Tuning a nanobody against a bacterial CoA-binding domain-containing protein

The target is a CoA-binding domain-containing protein from bacteria: MAILIDETKRVLVQGITGREGRARTKLMREYGTNVVAGVTPGKAGQTVLGVRVFNTPQDAVKAVGSIDISVLFVPADWD

The starting nanobody, numbered sequentially rather than by an antibody scheme: DVQLQASGGGSVQAGGSLRLSCVASQNIVDFYLMGWYRQVPGSQRERVALISGGVTQYAGSVEGRFTISRDNAKNSIYLQMNNLKPEDSAVYYCRAGWRKSYWGQGTQVTVSS

The two are predicted to dock like this:
Amino acid sequence: MAILIDETKRVLVQGITGREGRARTKLMREYGTNVVAGVTPGKAGQTVLGVRVFNTPQDAVKAVGSIDISVLFVPADWD
Amino acid sequence: DVQLQASGGGSVQAGGSLRLSCVASQNIVDFYLMGWYRQVPGSQRERVALISGGVTQYAGSVEGRFTISRDNAKNSIYLQMNNLKPEDSAVYYCRAGWRKSYWGQGTQVTVSS
Repeated sequence: MAILIDETKRVLVQGITGREGRARTKLMREYGTNVVAGVTPGKAGQTVLGVRVFNTPQDAVKAVGSIDISVLFVPADWD
Repeated sequence: DVQLQASGGGSVQAGGSLRLSCVASQNIVDFYLMGWYRQVPGSQRERVALISGGVTQYAGSVEGRFTISRDNAKNSIYLQMNNLKPEDSAVYYCRAGWRKSYWGQGTQVTVSS
């Protein structure tokens, strides 16, 4: 699924550290999408393609401010 | 470890409503992926609804009829099931986690025509 969101929206990516999350974040950033933070439980402190990763959406909001759009890429075994 | 307790199943006629509840033993609702699955005997578990960080996702067969929600104060998620159909009959399970995940005991939903 391609996420095509204009640069004026502040985007949070949940599941950013997984294979799909990384691939989709790369595509979003190449499109010019403003990915301001990522979330993966237990992975706070990492970065993905220059995007800071937090343990929870609340931690992300506290650090980077408001979020306009949140997207979720679940681990494969949740399909 | 997380323990999950699902409840609220029952029997209802087609067109009716039920509300399922799932209470988690730990405060994981705010940052863990949670959801509902269902299973008919002889079939694999089917994902029904997911919720994480304000995002919800639904199986196409239930979209517009079912609503997943959570109450952080009660450490719970819910599944509001409206306009029920006989094909919605199944054992419903809640799930919580991320890479490691936990399942609740099933609650039976039976919809008669």

Every structure and binding effect below is a computed prediction, and nothing has been measured.

Q: The binder's Y32, in CDR1, rests on target P41, while its S52, in CDR2, hydrogen-bonds to target Q14 and touches L72. Is Y32H+S52A predicted to compromise binding?

A: No, predicted binding strengthens, and this becomes the running best. H32 keeps P41, reaches target P57 and hydrogen-bonds to Q14. A52 retains L72 and its backbone bond to Q14. Histidine may take over the lost hydroxyl's job, though neither mutation is tested alone.

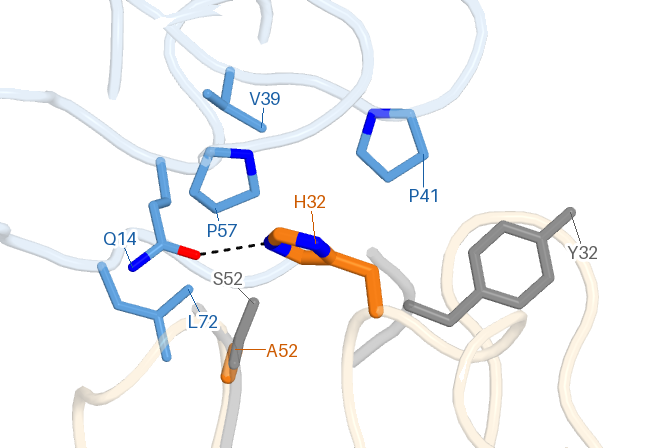
Y32H+S52A by target Q14, P41, P57 and L72, with old side chains gray, new ones orange and target residues blue. In every panel, a dashed line is a polar contact in that particular model; a bond that most other predictions lack is treated as absent in the text.

Q: Binder V55 lies against target S70 and L72. In CDR3, R95 forms a salt bridge with target D77 and leans on W78, which G97 grazes. Is V55T+R95Y+G97S modelled as tighter or looser than the running best?

A: Much looser, with no reliable binding pose predicted. Losing the salt bridge is one plausible cause.

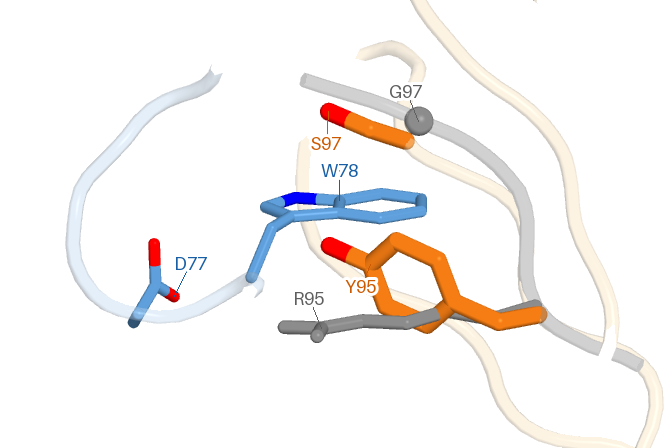
R95Y+G97S overlaid on the earlier pose, by target D77 and W78.

Q: Binder R95 pairs with target D77, while S101 contacts target W78 and A96 just brushes it. Would you expect R95K+A96G+S101L to destabilise the complex?

A: Yes, it is likely destabilised. K95 and L101 both contact W78, but the D77 bonds disappear, as do the bonds from binder Y37 and R47 to W78's backbone. Positive charge alone may not replace arginine's branched tip.

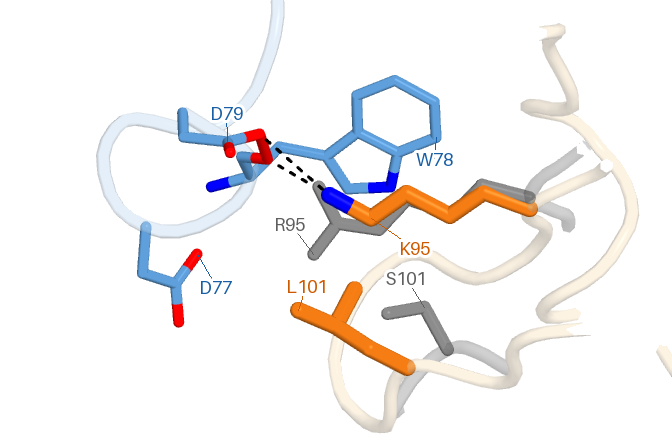
R95K+S101L beside target D77, W78 and D79.

Q: Binder R95 and S101 both sit against target W78. Is predicted binding lost with R95W+S101F?

A: Yes, it declines sharply, and no convincing complex is modelled. Two large rings may crowd W78, and neither can balance the charge of target D77.

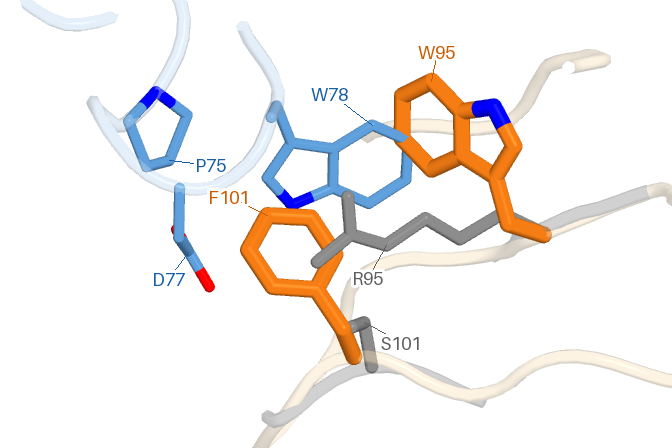
R95W+S101F overlaid on the earlier pose, by target P75, D77 and W78.

Q: Binder H32 contacts target Q14, P41 and P57, and R99 sits near the target's similarly charged K43. Does H32Y+R99S compromise modelled binding?

A: Yes, predicted binding suffers badly. Y32 keeps only P41, and S99 finds no steady partner. Since removing a charge repulsion ought to help, losing histidine's bond to Q14 is the likelier culprit.

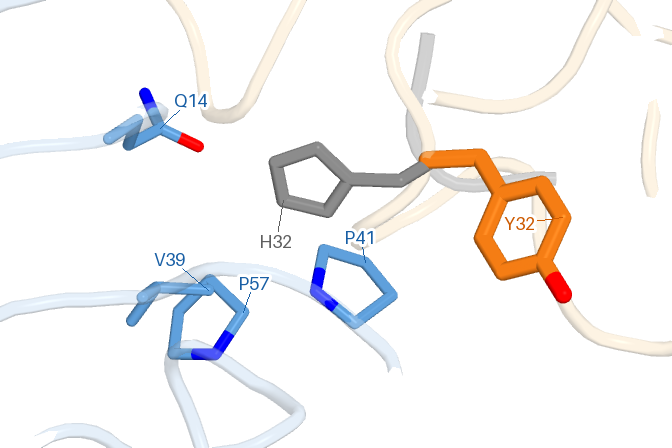
H32Y beside target Q14, P41 and P57.

Q: Binder H32 bonds to target Q14, and R95 to target D77. Should H32R+R95Q bind more tightly or more loosely?

A: Far more loosely, by prediction, with no dependable pose. Arginine may be too long for histidine's spot, and neutral glutamine cannot form a salt bridge.

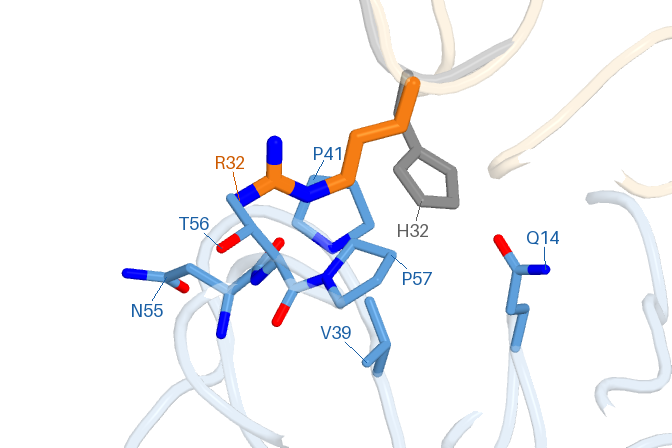
H32R overlaid on the earlier pose, by target Q14, P41 and P57.

Q: Binder L33, in CDR1, nestles against target V74 and W78. Would you expect L33Y to destabilise the complex?

A: Yes, a large loss of stability is predicted. Y33 meets target P75 and W78, while binder R95 loses its salt bridge. The bigger ring probably pushes its neighbours out of position.

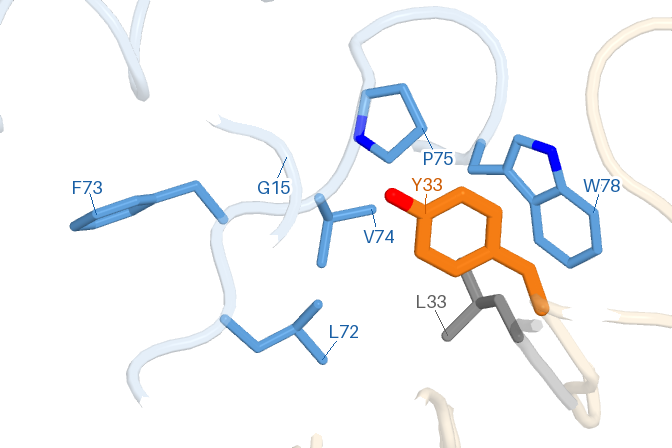
L33Y among target L72, V74, P75 and W78.

Q: Is predicted binding lost when L33A shortens that same leucine beside target V74 and W78?

A: No, it is roughly preserved in the model, though the running best keeps L33. A33 still touches W78, and binder W98 picks up V74, which may compensate for the missing atoms.

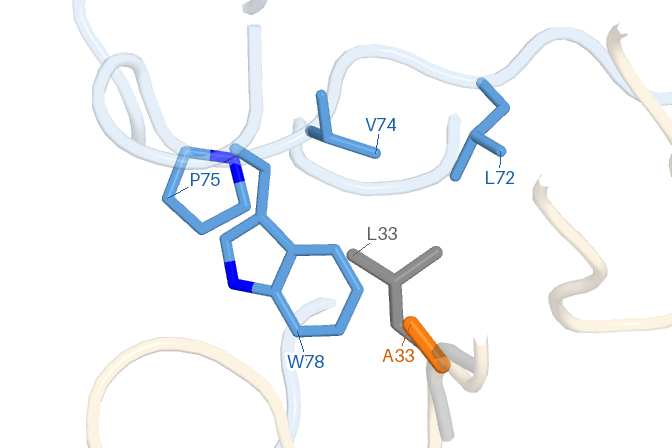
L33A among target L72, V74, P75 and W78.

Q: Binder L33 contacts target V74 and W78, G35 skims W78, and V55 covers target S70 and L72. Is L33G+G35N+V55S expected to compromise binding?

A: Yes, severely, and the prediction settles on no clear pose. Two hydrophobic side chains are gone, and asparagine may not fit where glycine does.

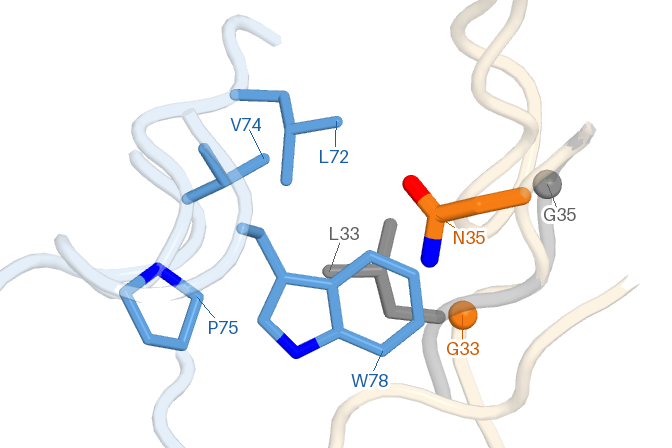
L33G+G35N overlaid on the earlier pose, by target V74 and W78.

Q: Binder G53, in CDR2, lightly touches target Q14, P57 and S70. L33 meets target V74 and W78, and R95 holds target D77. Is L33I+G53D+R95G modelled as tighter or looser?

A: It is predicted to be much looser. I33 contacts target L72 and W78, and D53 bonds to target Q14 and Q58. Losing the salt bridge and binder A52's bond to Q14 probably outweighs those gains.

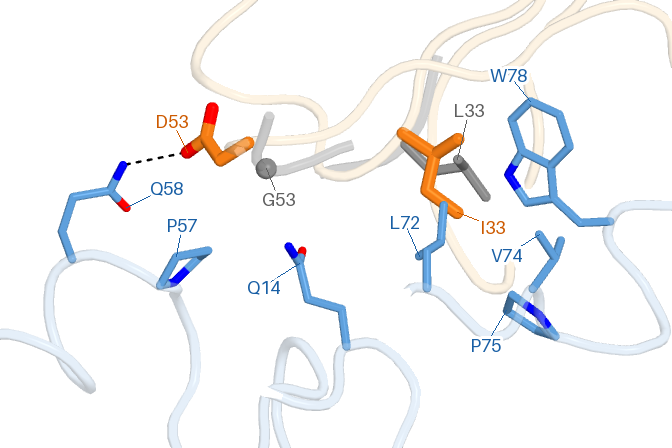
L33I+G53D beside target Q14, Q58, L72 and W78.

Q: Binder W98 spans target G15, T40, P41, L72 and P75, and its backbone bonds to target W78, which A96 brushes. Would you expect A96V+W98V to destabilise the complex?

A: Yes, it is likely far less stable, and no trustworthy pose emerges. Valine is presumably too small to cover tryptophan's broad footprint.

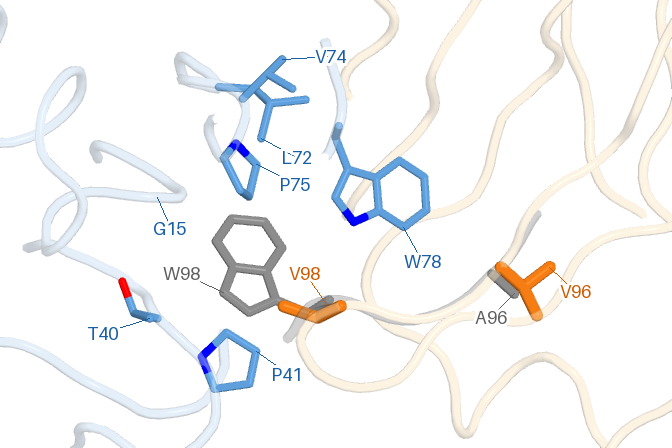
A96V+W98V among target G15, P41, L72, P75 and W78.

Q: Binder L33 and S101 both contact target W78. Is predicted binding lost with L33W+S101E?

A: Yes, it falls steeply, leaving the modelled pose uncertain. Tryptophan may overfill position 33, as tyrosine seems to, and glutamate could repel target D77.

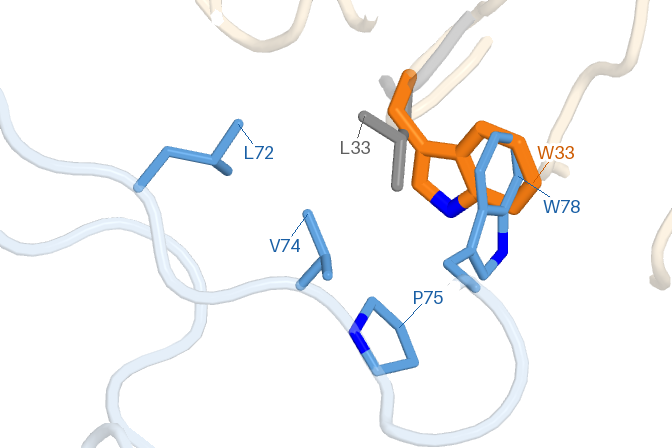
L33W overlaid on the earlier pose, by target V74 and W78.

Q: Binder G35 only skims target W78, while S101 rests against it. Does G35R+S101G compromise modelled binding?

A: Yes, heavily, and the model cannot place the binder with confidence. There may be no room for arginine so close to W78.

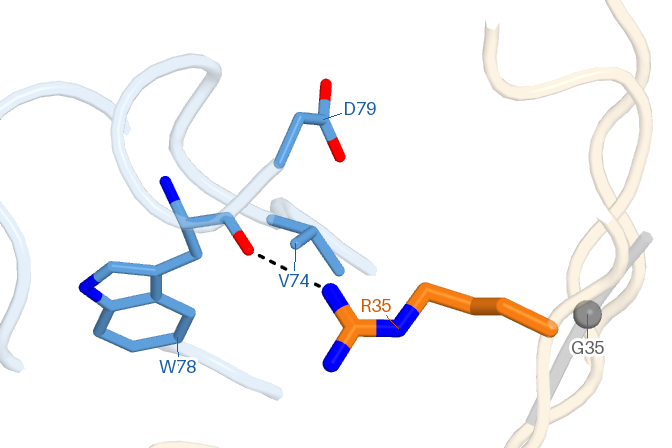
G35R beside target V74, W78 and D79.

Q: Binder G53 grazes target Q14, P57 and S70, R99 lies near target K43, and K100 has no steady partner. Should G53Y+R99S+K100S bind more tightly or more loosely?

A: More tightly, by prediction, and all three mutations join the running best. Y53 lies against target P57 and Q58, while binder H32 lets go of P57. Neither serine makes a firm contact. Added packing and reduced repulsion from K43 may both contribute.

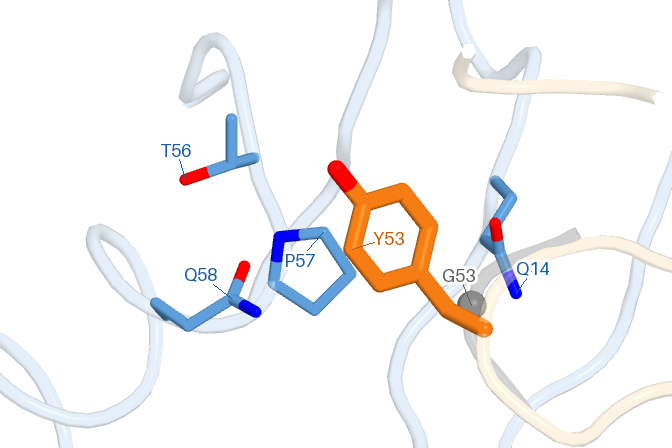
G53Y beside target Q14, P57 and Q58.

Q: Binder Y53 now covers target P57 and Q58, with L33 on target V74 and W78 and R95 on target D77. Would you expect L33A+Y53I+R95T to destabilise the complex?

A: Yes, the predicted loss is large, with no credible pose. L33A alone is tolerated in the earlier design, so suspicion falls on losing the salt bridge, the tyrosine ring or both.

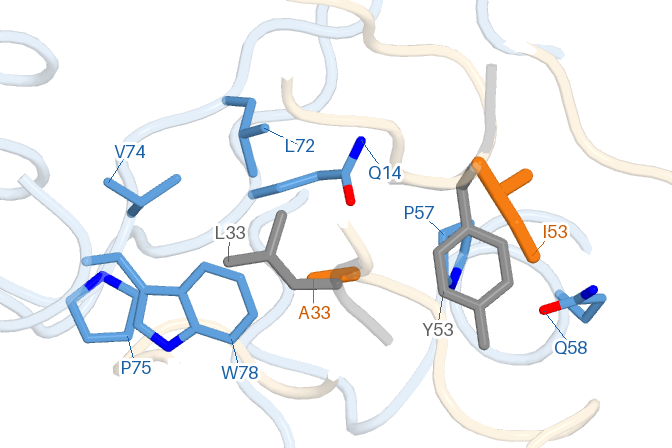
L33A+Y53I overlaid on the earlier pose, by target P57, Q58, V74 and W78.

Q: Binder G97 brushes target W78, and S101 meets it more fully. Is predicted binding lost with G97Y+S101G?

A: Yes, modelled binding drops a long way. Y97 presses on target P75 and W78, but G101 loses contact, and binder H32 and Y37 lose their bonds to target Q14 and W78. The ring may wedge the interface into a poorer fit.

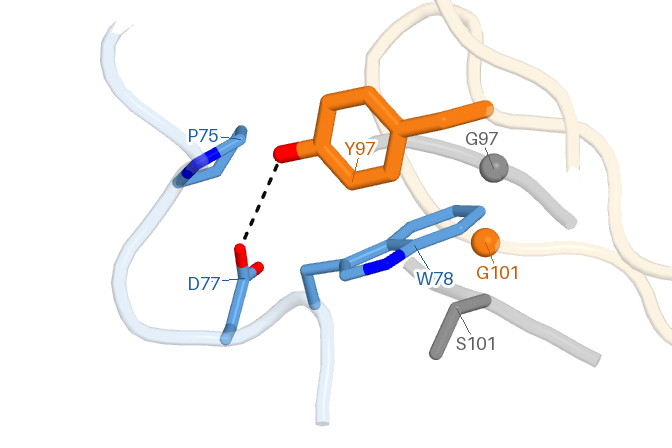
G97Y+S101G beside target P75, D77 and W78.

Q: Binder L33 and L50 share target V74 and W78, and A52 sits by target Q14 and L72. Is L33Y+L50I+A52Y expected to compromise binding?

A: Yes, drastically, with no firm pose predicted. L33Y is harmful alone, and a second tyrosine probably adds to the crowding.

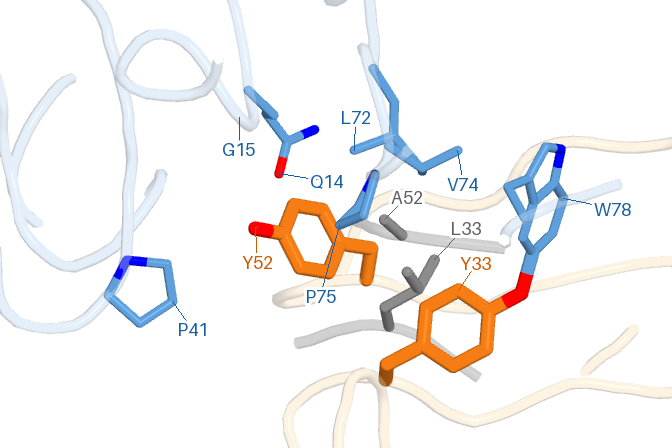
L33Y+A52Y among target Q14, L72, V74 and W78.

Q: Binder S99, in CDR3, makes only glancing contact with target D77. Is S99H modelled as tighter or looser than the running best?

A: It is predicted to be tighter, and the mutation is kept. H99 hydrogen-bonds to the backbone of target P41. Being mostly neutral, histidine probably gains this bond without the repulsion arginine faces from target K43.

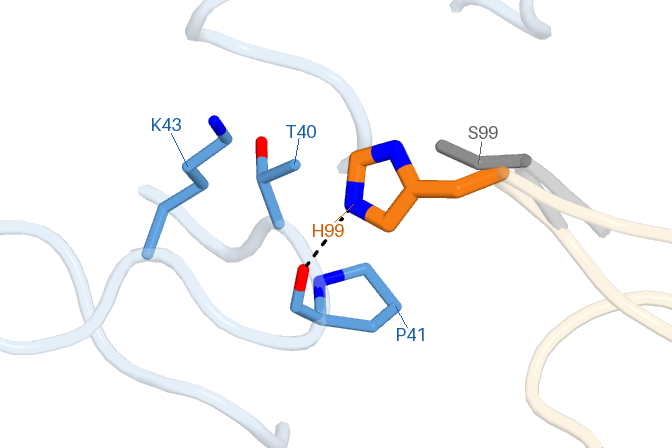
S99H beside target T40, P41 and K43.

Q: Binder G35 skims target W78, and Y53 leans on target P57 and Q58. Would you expect G35H+Y53S to destabilise the complex?

A: Yes, it is likely much less stable, and its pose is unresolved. Histidine may crowd W78, while serine gives up the ring's packing surface.

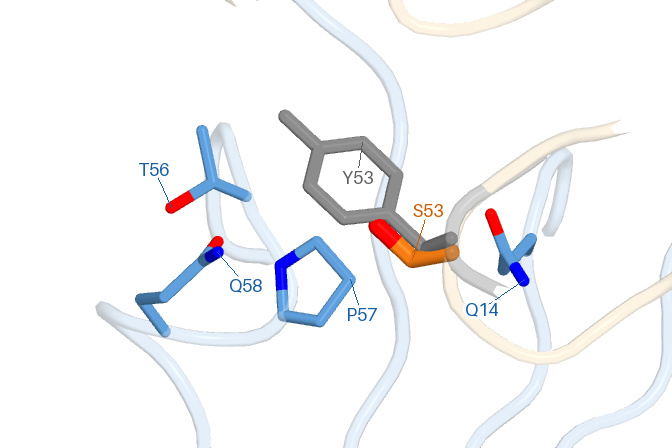
Y53S overlaid on the earlier pose, by target Q14, P57 and Q58.

The best design overall carries Y32H+S52A+G53Y+R99H+K100S and is predicted to bind far better than the start: DVQLQASGGGSVQAGGSLRLSCVASQNIVDFHLMGWYRQVPGSQRERVALIAYGVTQYAGSVEGRFTISRDNAKNSIYLQMNNLKPEDSAVYYCRAGWHSSYWGQGTQVTVSS

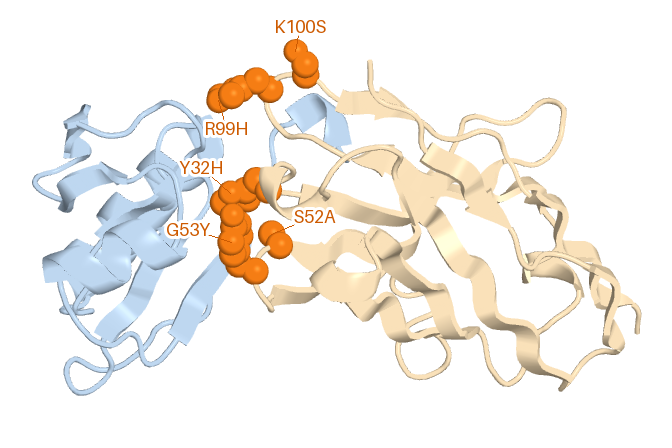
The final complex, with the target pale blue, the binder pale orange and side chains that differ from the start as orange spheres.

The predictions favor a binder that surrounds target W78 without crowding it. Binder L33 and L50 supply hydrophobic contact with W78 and V74, framework Y37 bonds to W78's backbone, and R95 and R47 form salt bridges with target D77 and D79. The broad ring of binder W98 spans target G15, P41, L72 and P75, while binder A52, V55 and Q57 also hold L72.

Around this core, the predictions favor histidines at binder positions 32 and 99, bonding to target Q14 and P41, and tyrosine at 53 against target P57 and Q58. Of these, only H99 is tested alone.

They argue against aromatic rings at binder position 33, although alanine is tolerated there. Every design that replaces binder R95, W98 or S101, or adds a side chain at G35 or G97, also fares worse. Those mutations always come with others, so the individual cost of each remains an inference.